The target was a cyclophilin-like domain-containing protein from Alicyclobacillus, possibly one domain of it: MPRTIELGEDALTIRLSGLTSIAAFKRKIVIPYKFIANVDTAAPNLQSLIRLGGTSIGDIQDGHFWHGEDWYFLSYEHPDKVISLTLNDYYIGDRLYKVIVVGVDSHQDMKAMIEAKLDHH

The starting design was a 94-residue minibinder: QYGIIKINFDDDEDEEYREDVKNFLREAYDSNKKTGASPKALDAIKEAIDGVENKDPDYELVMEISAEDGYFYVKQRVYKKGNLLEPFYYKKKI

Predicted structure:
């Protein structure tokens, strides 16, 4: 399992492993719900993004991307089976991340569970 | 068509990340040994694993990745002070 999403009380945790972790230069990403503006099940348009590191092979995206001063994290093999998180004021280091997209099994159920957490906050 | 990952062994990223890199290289070693890779290729993998463990700044690992038929194909090049060691390959199921 290259990616899992864990829903805590106050934050969502994305755990990465194996080649997915290596491509991300990171084992986990913790996102407090207060920074999540929206959750969706469609990957963004990638034509304007510039990849800093990781891998991009056809529909497969694994890495950190930027456009202008904004950062994006993409980790998926199937762009139609993803969770896409739109973020507000969320930083990893000194980089402002606008969208994080991760491939997950049962992505529609995960969307509903995340939305329930956002409504509670 | 190809993804590229560059890893400097002296980076101060978390220990879990470094362990993932070492484990990927161990899987590559076992696969290459099973498929009869040259002694130089096997030695290059062992040297890379030791380099990651020791956070050796002389080393850089470059992974060139392609995907086909449900597998990642990873060509790995280890540079020691800019000099390329014997390259090695690894095929990993997606």
């Amino acid at each position: 399992m290259p990616r899992t999403i864990e829903l805590g009380e106050d934050a969502l945790t994305i755990r990465l492993s194996g080649l997915t972790s290596i491509a991300a230069f990171k084992r986990k990403i913790v996102i407090p719900y207060k920074f999540i503006a929206n959750v969706d099940t469609a990957a963004p348009n990638l034509q304007s993004l510039i990849r800093l590191g990781g891998t991009s092979i056809g529909d497969i995206q694994d890495g950190h991307f930027w456009h202008g001063e904004d950062w994006y994290f993409l980790s998926y093999e199937h762009p139609d089976k993803v969770i896409s998180l739109t973020l507000n004021d969320y930083y990893i280091g000194d980089r402002l991340y606008k969208v994080i997209v991760v491939g997950v099994d049962s992505h529609q159920d995960m969307k509903a569970m995340i939305e329930a957490k956002l409504d509670h906050h | 068509q190809y993804g590229i990952i560059k890893i400097n062994f002296d980076d101060d990223e978390d220990e879990e990340y470094r362990e993932d890199v070492k484990n990927f290289l161990r899987e590559a070693y076992d696969s290459n040994k099973k498929t009869g890779a040259s002694p130089k290729a096997l030695d290059a993998i062992k040297e890379a694993i030791d380099g990651v463990e020791n956070k050796d700044p002389d080393y850089e690992l470059v992974m060139e990745i392609s995907a086909e038929d449900g597998y990642f194909y990873v060509k790995q090049r280890v540079y020691k002070k800019g000099n390329l060691l014997e390259p090695f390959y690894y095929k990993k199921k997606i």

The site centred on the target's short helix from Leu19 to Ala23, which offered greasy side chains. Just beyond came Phe25, Lys26 and Arg27. Nearby lay a strand from Thr55 to Ile57, and loops bearing Ile60, Asp62 and Glu77. Every structure and outcome here was computed, not measured. Each trial edited the binder and was compared with the baseline, the best design up to then.

## Trial 1

We began with Glu16Arg and Phe72Lys. Glu16, in the binder's first helix, lay against target Arg27, while Phe72, in its third strand, touched target Leu19 and Ile60. The result was likely a poorer binder than the baseline. No reliable pose emerged. Positive charge beside an arginine or on a greasy patch could have been responsible.

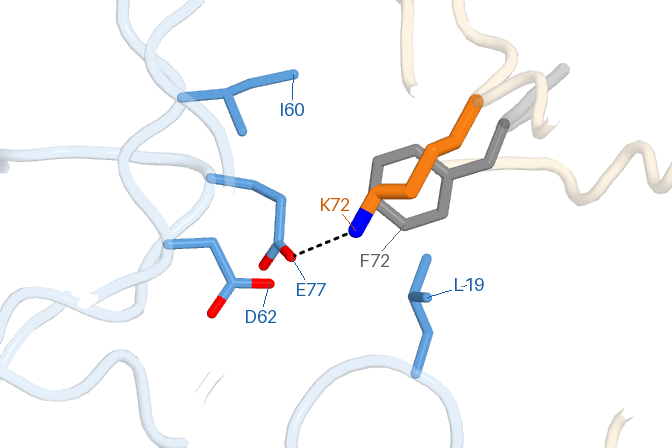
Phe72Lys near target Leu19, Ile60, Asp62 and Glu77, with the old side chain gray, the new one orange and target residues blue. In every panel, a dashed line is a polar contact in that particular model; the text counts only contacts that most of the models share.

## Trial 2

Next came Asp14Ser, in a loop grazing target Arg27, and Glu16Val, at the helix position resting on it. The pair probably made no difference to binding, so the baseline stayed. Ser14 found no steady partner, but Val16 still met Arg27, suggesting that neither acid was essential.

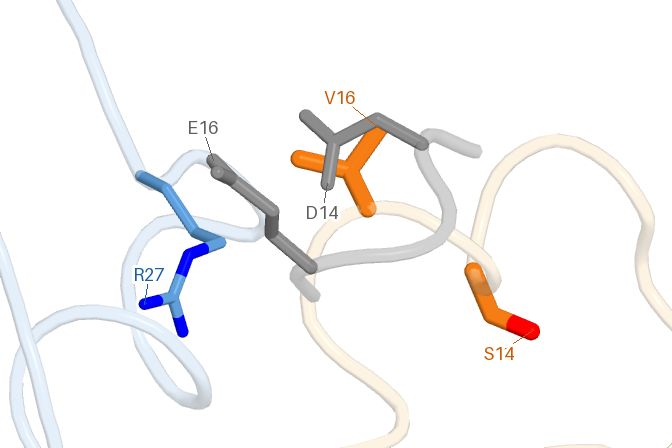
Glu16Val and Asp14Ser with target Arg27.

## Trial 3

Ile4Asp and Ile5Val altered the first strand. Ile4 brushed target Gly54 and Thr55; Ile5 sat against target Ile22, Ala23 and Phe25. Per the model, the edits probably left affinity unaltered, and they were not kept. Asp4 remained marginal, and Val5 lost only Ile22, a contact that seemed dispensable.

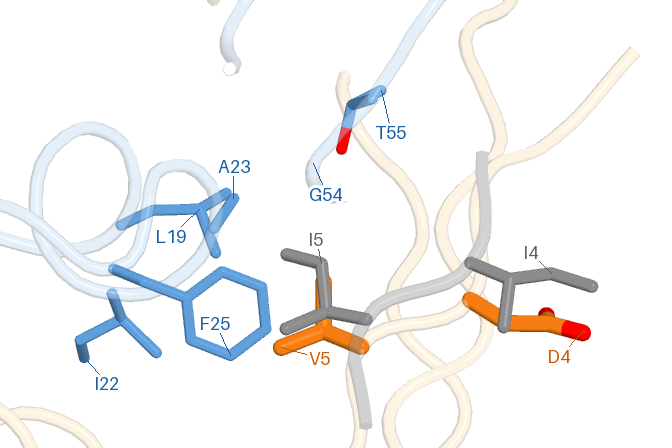
Ile5Val and Ile4Asp near target Ile22, Ala23, Phe25, Gly54 and Thr55.

## Trial 4

Ile65Trp came with Phe72Leu. Ile65, in the second strand, touched target Leu19 and Ile57, and Phe72 shared Leu19. This was likely a weaker binder than the baseline. The model could not place it with confidence. Tryptophan may have crowded the patch, or leucine covered too little of it.

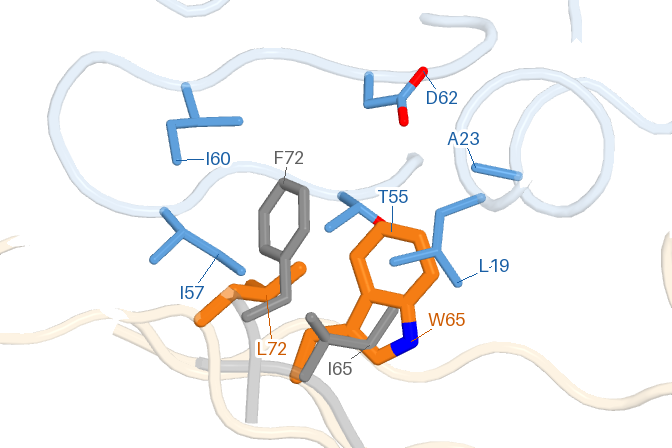
Ile65Trp and Phe72Leu around target Leu19, Ile57 and Ile60.

## Trial 5

Phe24Gly changed a helix residue lying on target Leu19 and Ile22, and Met63Ile a second-strand residue touching Ile22. Together they probably impaired binding. The pose became uncertain. Glycine removed a whole ring and tends to loosen helices, making it the natural suspect, though it was not tested alone.

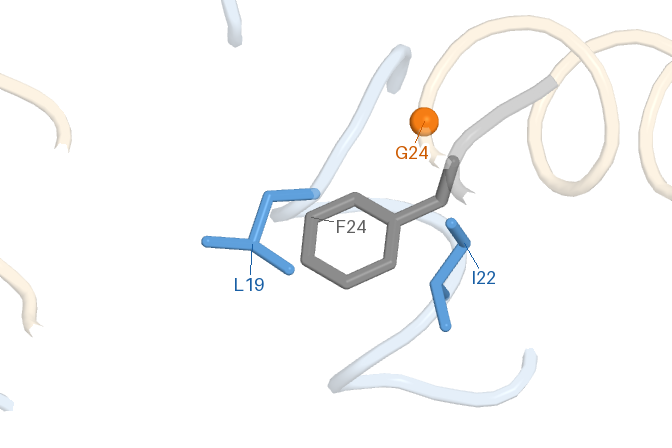
Phe24Gly with target Leu19 and Ile22.

## Trial 6

Glu16Asp shortened the acid beside target Arg27, and Met63Gln made a neighbour of target Ile22 polar. Per the model, this probably lowered affinity. No dependable pose was found. Aspartate suits helices poorly and glutamine suits greasy surroundings poorly, so either could have contributed.

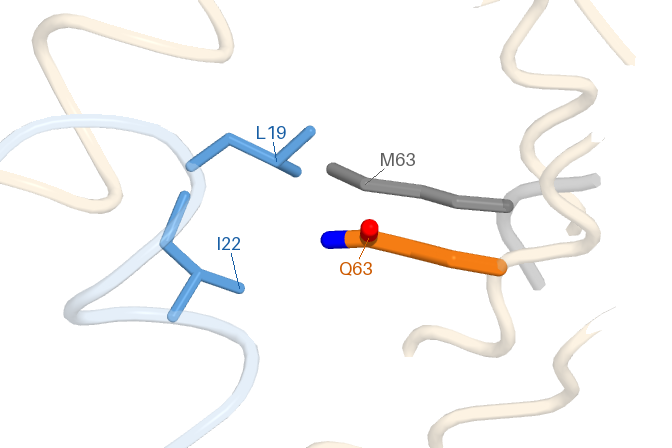
Met63Gln with target Leu19 and Ile22.

## Trial 7

Glu13Met changed a loop residue with no steady target contact, and Glu16Trp revisited the position against target Arg27. This was likely a far better binder, and it became the baseline. Met13 stayed uninvolved, while Trp16 spread across target Phe25, Lys26 and Arg27. Its broad ring, suited to both aromatic and cationic neighbours, plausibly outweighed a few contacts lost elsewhere, including binder Met63 with target Ile22.

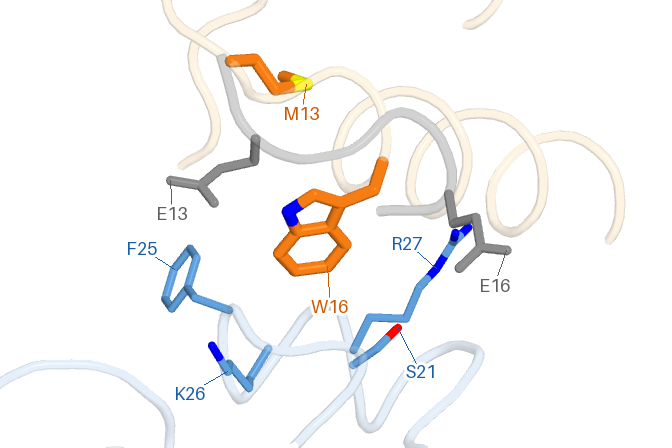
Glu16Trp and Glu13Met near target Phe25, Lys26 and Arg27.

## Trial 8

Glu19Arg altered a helix residue grazing target Arg27, and Ala67Gln a second-strand residue grazing target Ile57 and Ile60. The edits probably weakened binding. Gln67 reached Ile60, but binder Arg19 put positive charge close to Arg27, and repulsion may have prevailed.

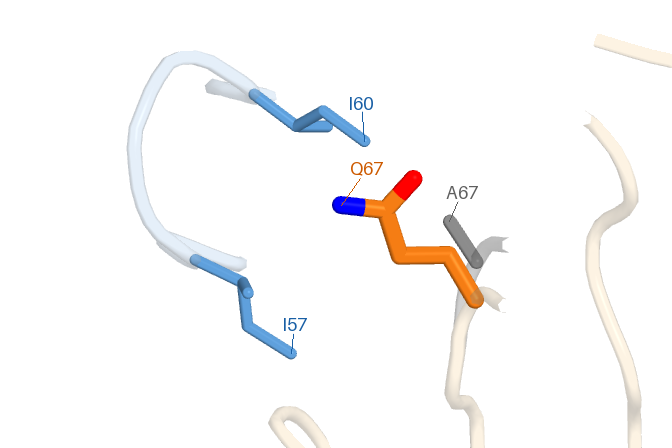
Ala67Gln with target Ile57 and Ile60.

## Trial 9

Ser66Gly and Ile94Lys followed. Ser66, in the second strand, brushed target Ile57, and the terminal Ile94 rested on target Glu77. Per the model, affinity probably fell. Gly66 had no steady contact, and Lys94, rather than pairing with Glu77, merely skimmed target Ile60. Lost packing or a looser strand could explain it.

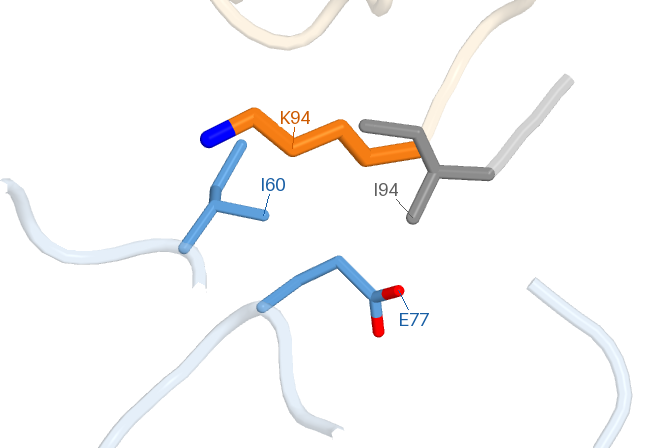
Ile94Lys with target Ile60 and Glu77.

## Trial 10

Gln1Leu changed the first residue, which had no steady partner. Phe72Leu replaced a ring now touching target Leu19, Ile60 and Glu77. The variant was likely a poorer binder than the baseline. Leu1 only grazed target Ile57, and Leu72 hardly reached Leu19 and Ile60. Binder Ile65 also lost Leu19, suggesting that the ring had helped hold this patch together.

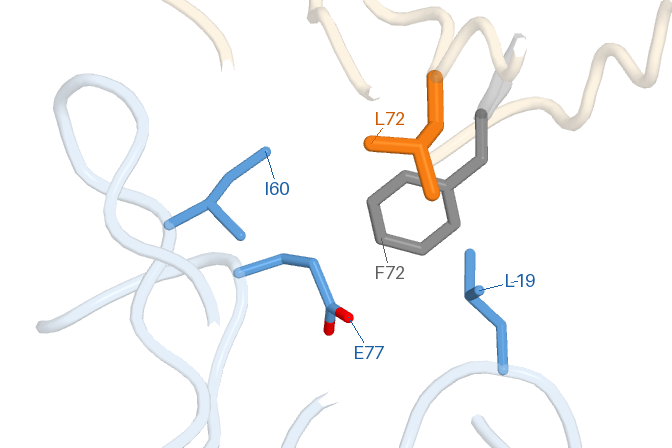
Phe72Leu with target Leu19, Ile60 and Glu77.

## Trial 11

Ile7Phe enlarged a first-strand residue brushing target Ile22. Tyr17Arg replaced a helix residue that lay on target Ile22 and Phe25 and hydrogen-bonded to Ile22's backbone. The pair probably impaired binding severely. Phe7 gained packing on Ile22, while Arg17 lost it but kept the hydrogen bond and Phe25. Perhaps the tyrosine ring mattered beyond its bond, or Phe7 crowded its neighbours.

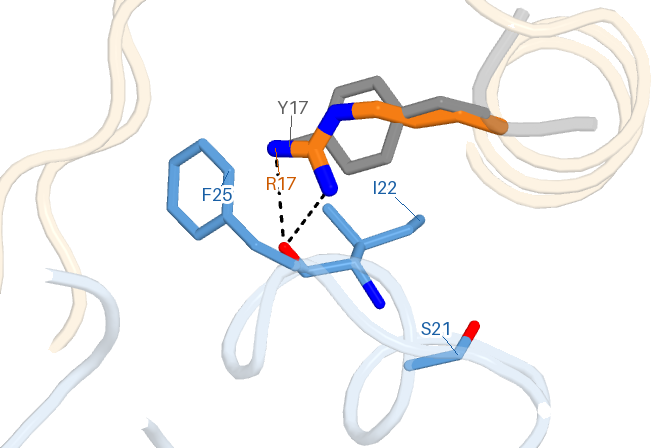
Tyr17Arg with target Ser21, Ile22 and Phe25.

## Trial 12

Gln1Ser altered the unengaged first residue, and Ile65Tyr the strand residue on target Leu19 and Ile57. Per the model, the pair probably boosted affinity, and it became the baseline. Ser1 settled against target Gly58 and Ile60, hydrogen-bonding to the backbone of target Asp59. Tyr65 touched target Leu19 and Ala23 and hydrogen-bonded to target Asp62, apparently suiting a greasy patch with a polar rim. Binder Phe72 also traded target Ile60 for Thr20. Either edit could have driven the gain.

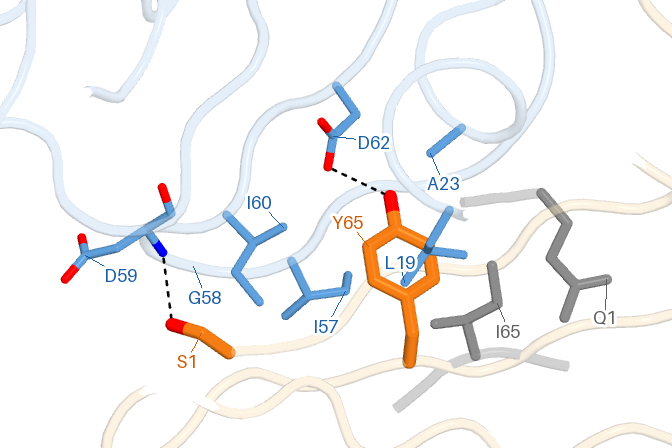
Ile65Tyr and Gln1Ser near target Leu19, Ala23, Gly58, Asp59, Ile60 and Asp62.

## Trial 13

Tyr2Arg came with Phe72Leu. Tyr2, in the first strand, lay against target Ile57 and paired with its backbone; Phe72 touched target Leu19, Thr20 and Glu77. This was likely a far poorer binder than the baseline. The pose shifted, both new side chains made only glancing contact, and binder Ser1 lost its hold. Removing two rings may have unseated the sheet.

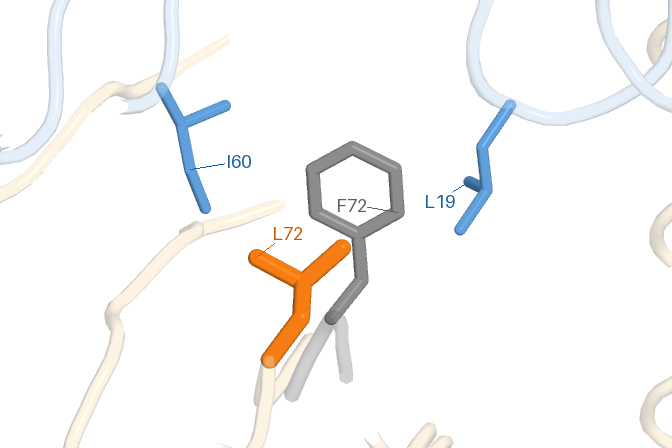
Phe72Leu with target Leu19 and Ile60, the old binder laid onto the new pose.

## Trial 14

Phe24Leu and Phe72Tyr changed two rings sharing target Leu19, with Phe24 also on target Ile22. They probably weakened binding greatly. Leu24 kept both partners, and Tyr72 hydrogen-bonded to target Glu77 but left Thr20. Binder Ser1 lost its hydrogen bond, and binder Tyr65 lost target Ala23. These changes did not readily explain so large a drop.

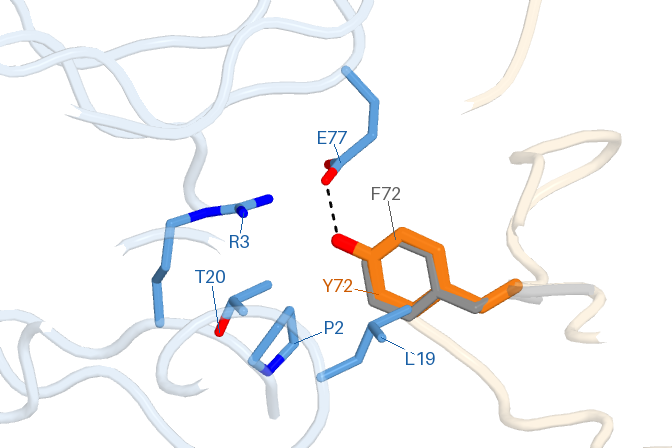
Phe72Tyr near target Leu19, Thr20 and Glu77.

## Trial 15

Ser1Glu replaced the serine bonded to target Asp59's backbone, and Ile4Lys a residue whose backbone paired with target Thr55. Per the model, this probably reduced affinity. Lys4 still bonded to Thr55, while Glu1 moved to target Ile57 and Gly58, bonding to the latter's backbone. A longer, acidic side chain may have sat poorly near Asp59.

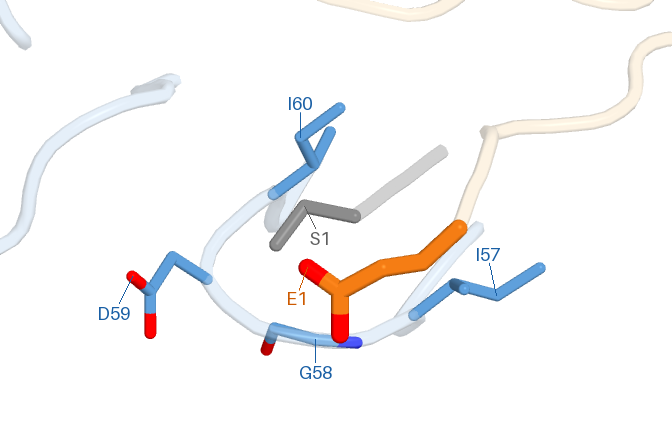
Ser1Glu with target Ile57, Gly58, Asp59 and Ile60.

## Trial 16

Trp16Glu restored the original acid where the ring spanned target Phe25 to Arg27, and Phe72Tyr changed the ring on target Leu19, Thr20 and Glu77. This was likely a much weaker binder than the baseline. No trustworthy pose remained. Tyr72 had retained a pose in trial 14, hinting that losing tryptophan added to the damage.

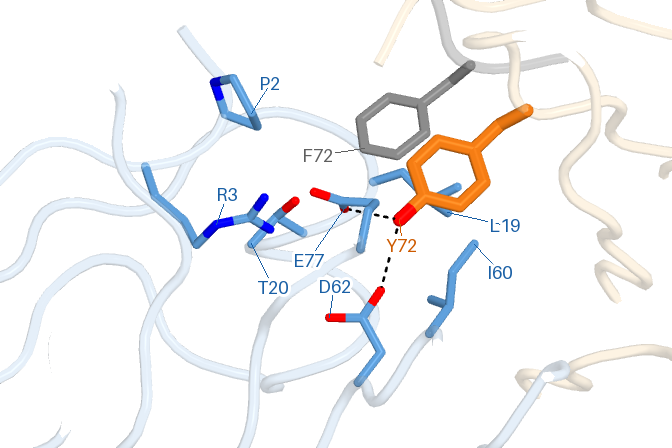
Phe72Tyr near target Leu19, Thr20, Asp62 and Glu77.

## Trial 17

Ser1Tyr enlarged the residue against the target's Gly58–Ile60 loop. Asp20Tyr replaced a helix residue that touched target Ile22, hydrogen-bonded to Ser21 and formed a salt bridge with Arg27. The edits probably impaired binding heavily. The model found no convincing placement. Added bulk or the loss of those polar links could have been the cause.

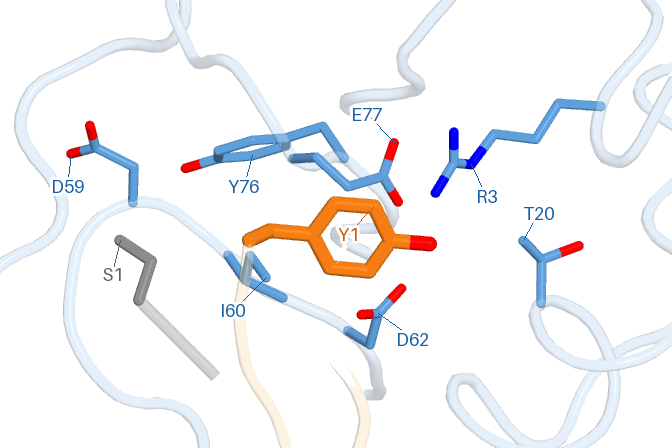
Ser1Tyr near target Asp59, Ile60 and Asp62, the variant laid onto the earlier design's pose.

## Trial 18

Tyr65Gln replaced the ring on target Leu19, Ala23 and Asp62, and Val74Glu a third-strand residue grazing Leu19. Per the model, affinity probably dropped sharply. The pose moved and binder Ser1 lost its contacts. Gln65 turned to hydrogen-bond with target Thr55, and Glu74 pressed on Leu19. Swapping greasy cover for polar groups plausibly disrupted this patch.

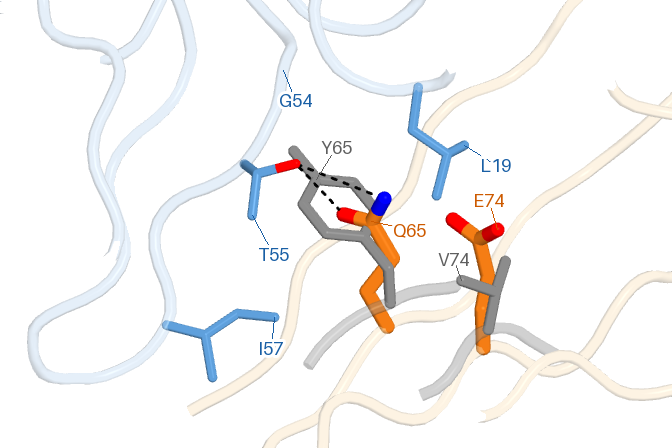
Tyr65Gln and Val74Glu near target Leu19, Thr55 and Ile57, the old binder laid onto the new pose.

The best design came from trial 12 and carried Gln1Ser, Glu13Met, Glu16Trp and Ile65Tyr. It had a confidently modelled interface and was predicted to bind far better than the start: SYGIIKINFDDDMDEWYREDVKNFLREAYDSNKKTGASPKALDAIKEAIDGVENKDPDYELVMEYSAEDGYFYVKQRVYKKGNLLEPFYYKKKI

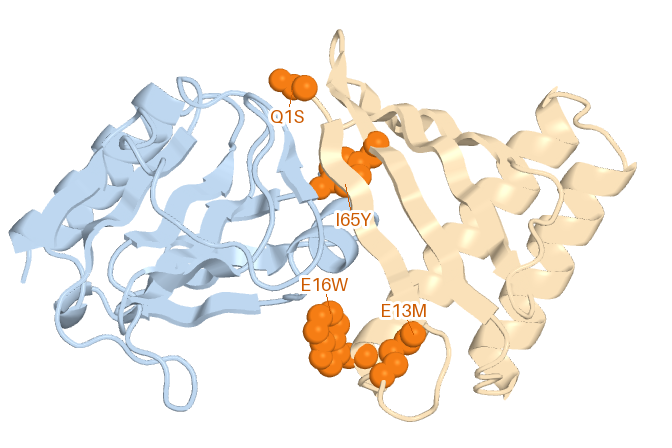
The final complex, with the target pale blue, the binder pale orange and side chains that differ from the start as orange spheres.

So what did this target want? The predictions favored aromatic cover for its helix, with binder Tyr17 and Phe24 on target Ile22, and binder Phe24, Tyr65 and Phe72 around target Leu19. They favored tryptophan at binder position 16, across target Phe25 to Arg27. Polar links framed that core: binder Asp20 to target Ser21 and Arg27, Tyr65's hydroxyl to target Asp62, and a small Ser1 to target Asp59's backbone. Binder Tyr2 and Ile4 paired backbones with the target's strand.

The predictions disfavored positive charge near target Arg27, charged groups against target Leu19, larger residues at binder position 1, and glycine at 24 or 66. Every variant replacing binder Phe72 was predicted to bind worse. Since edits always came in pairs, these preferences remained inferences about single positions.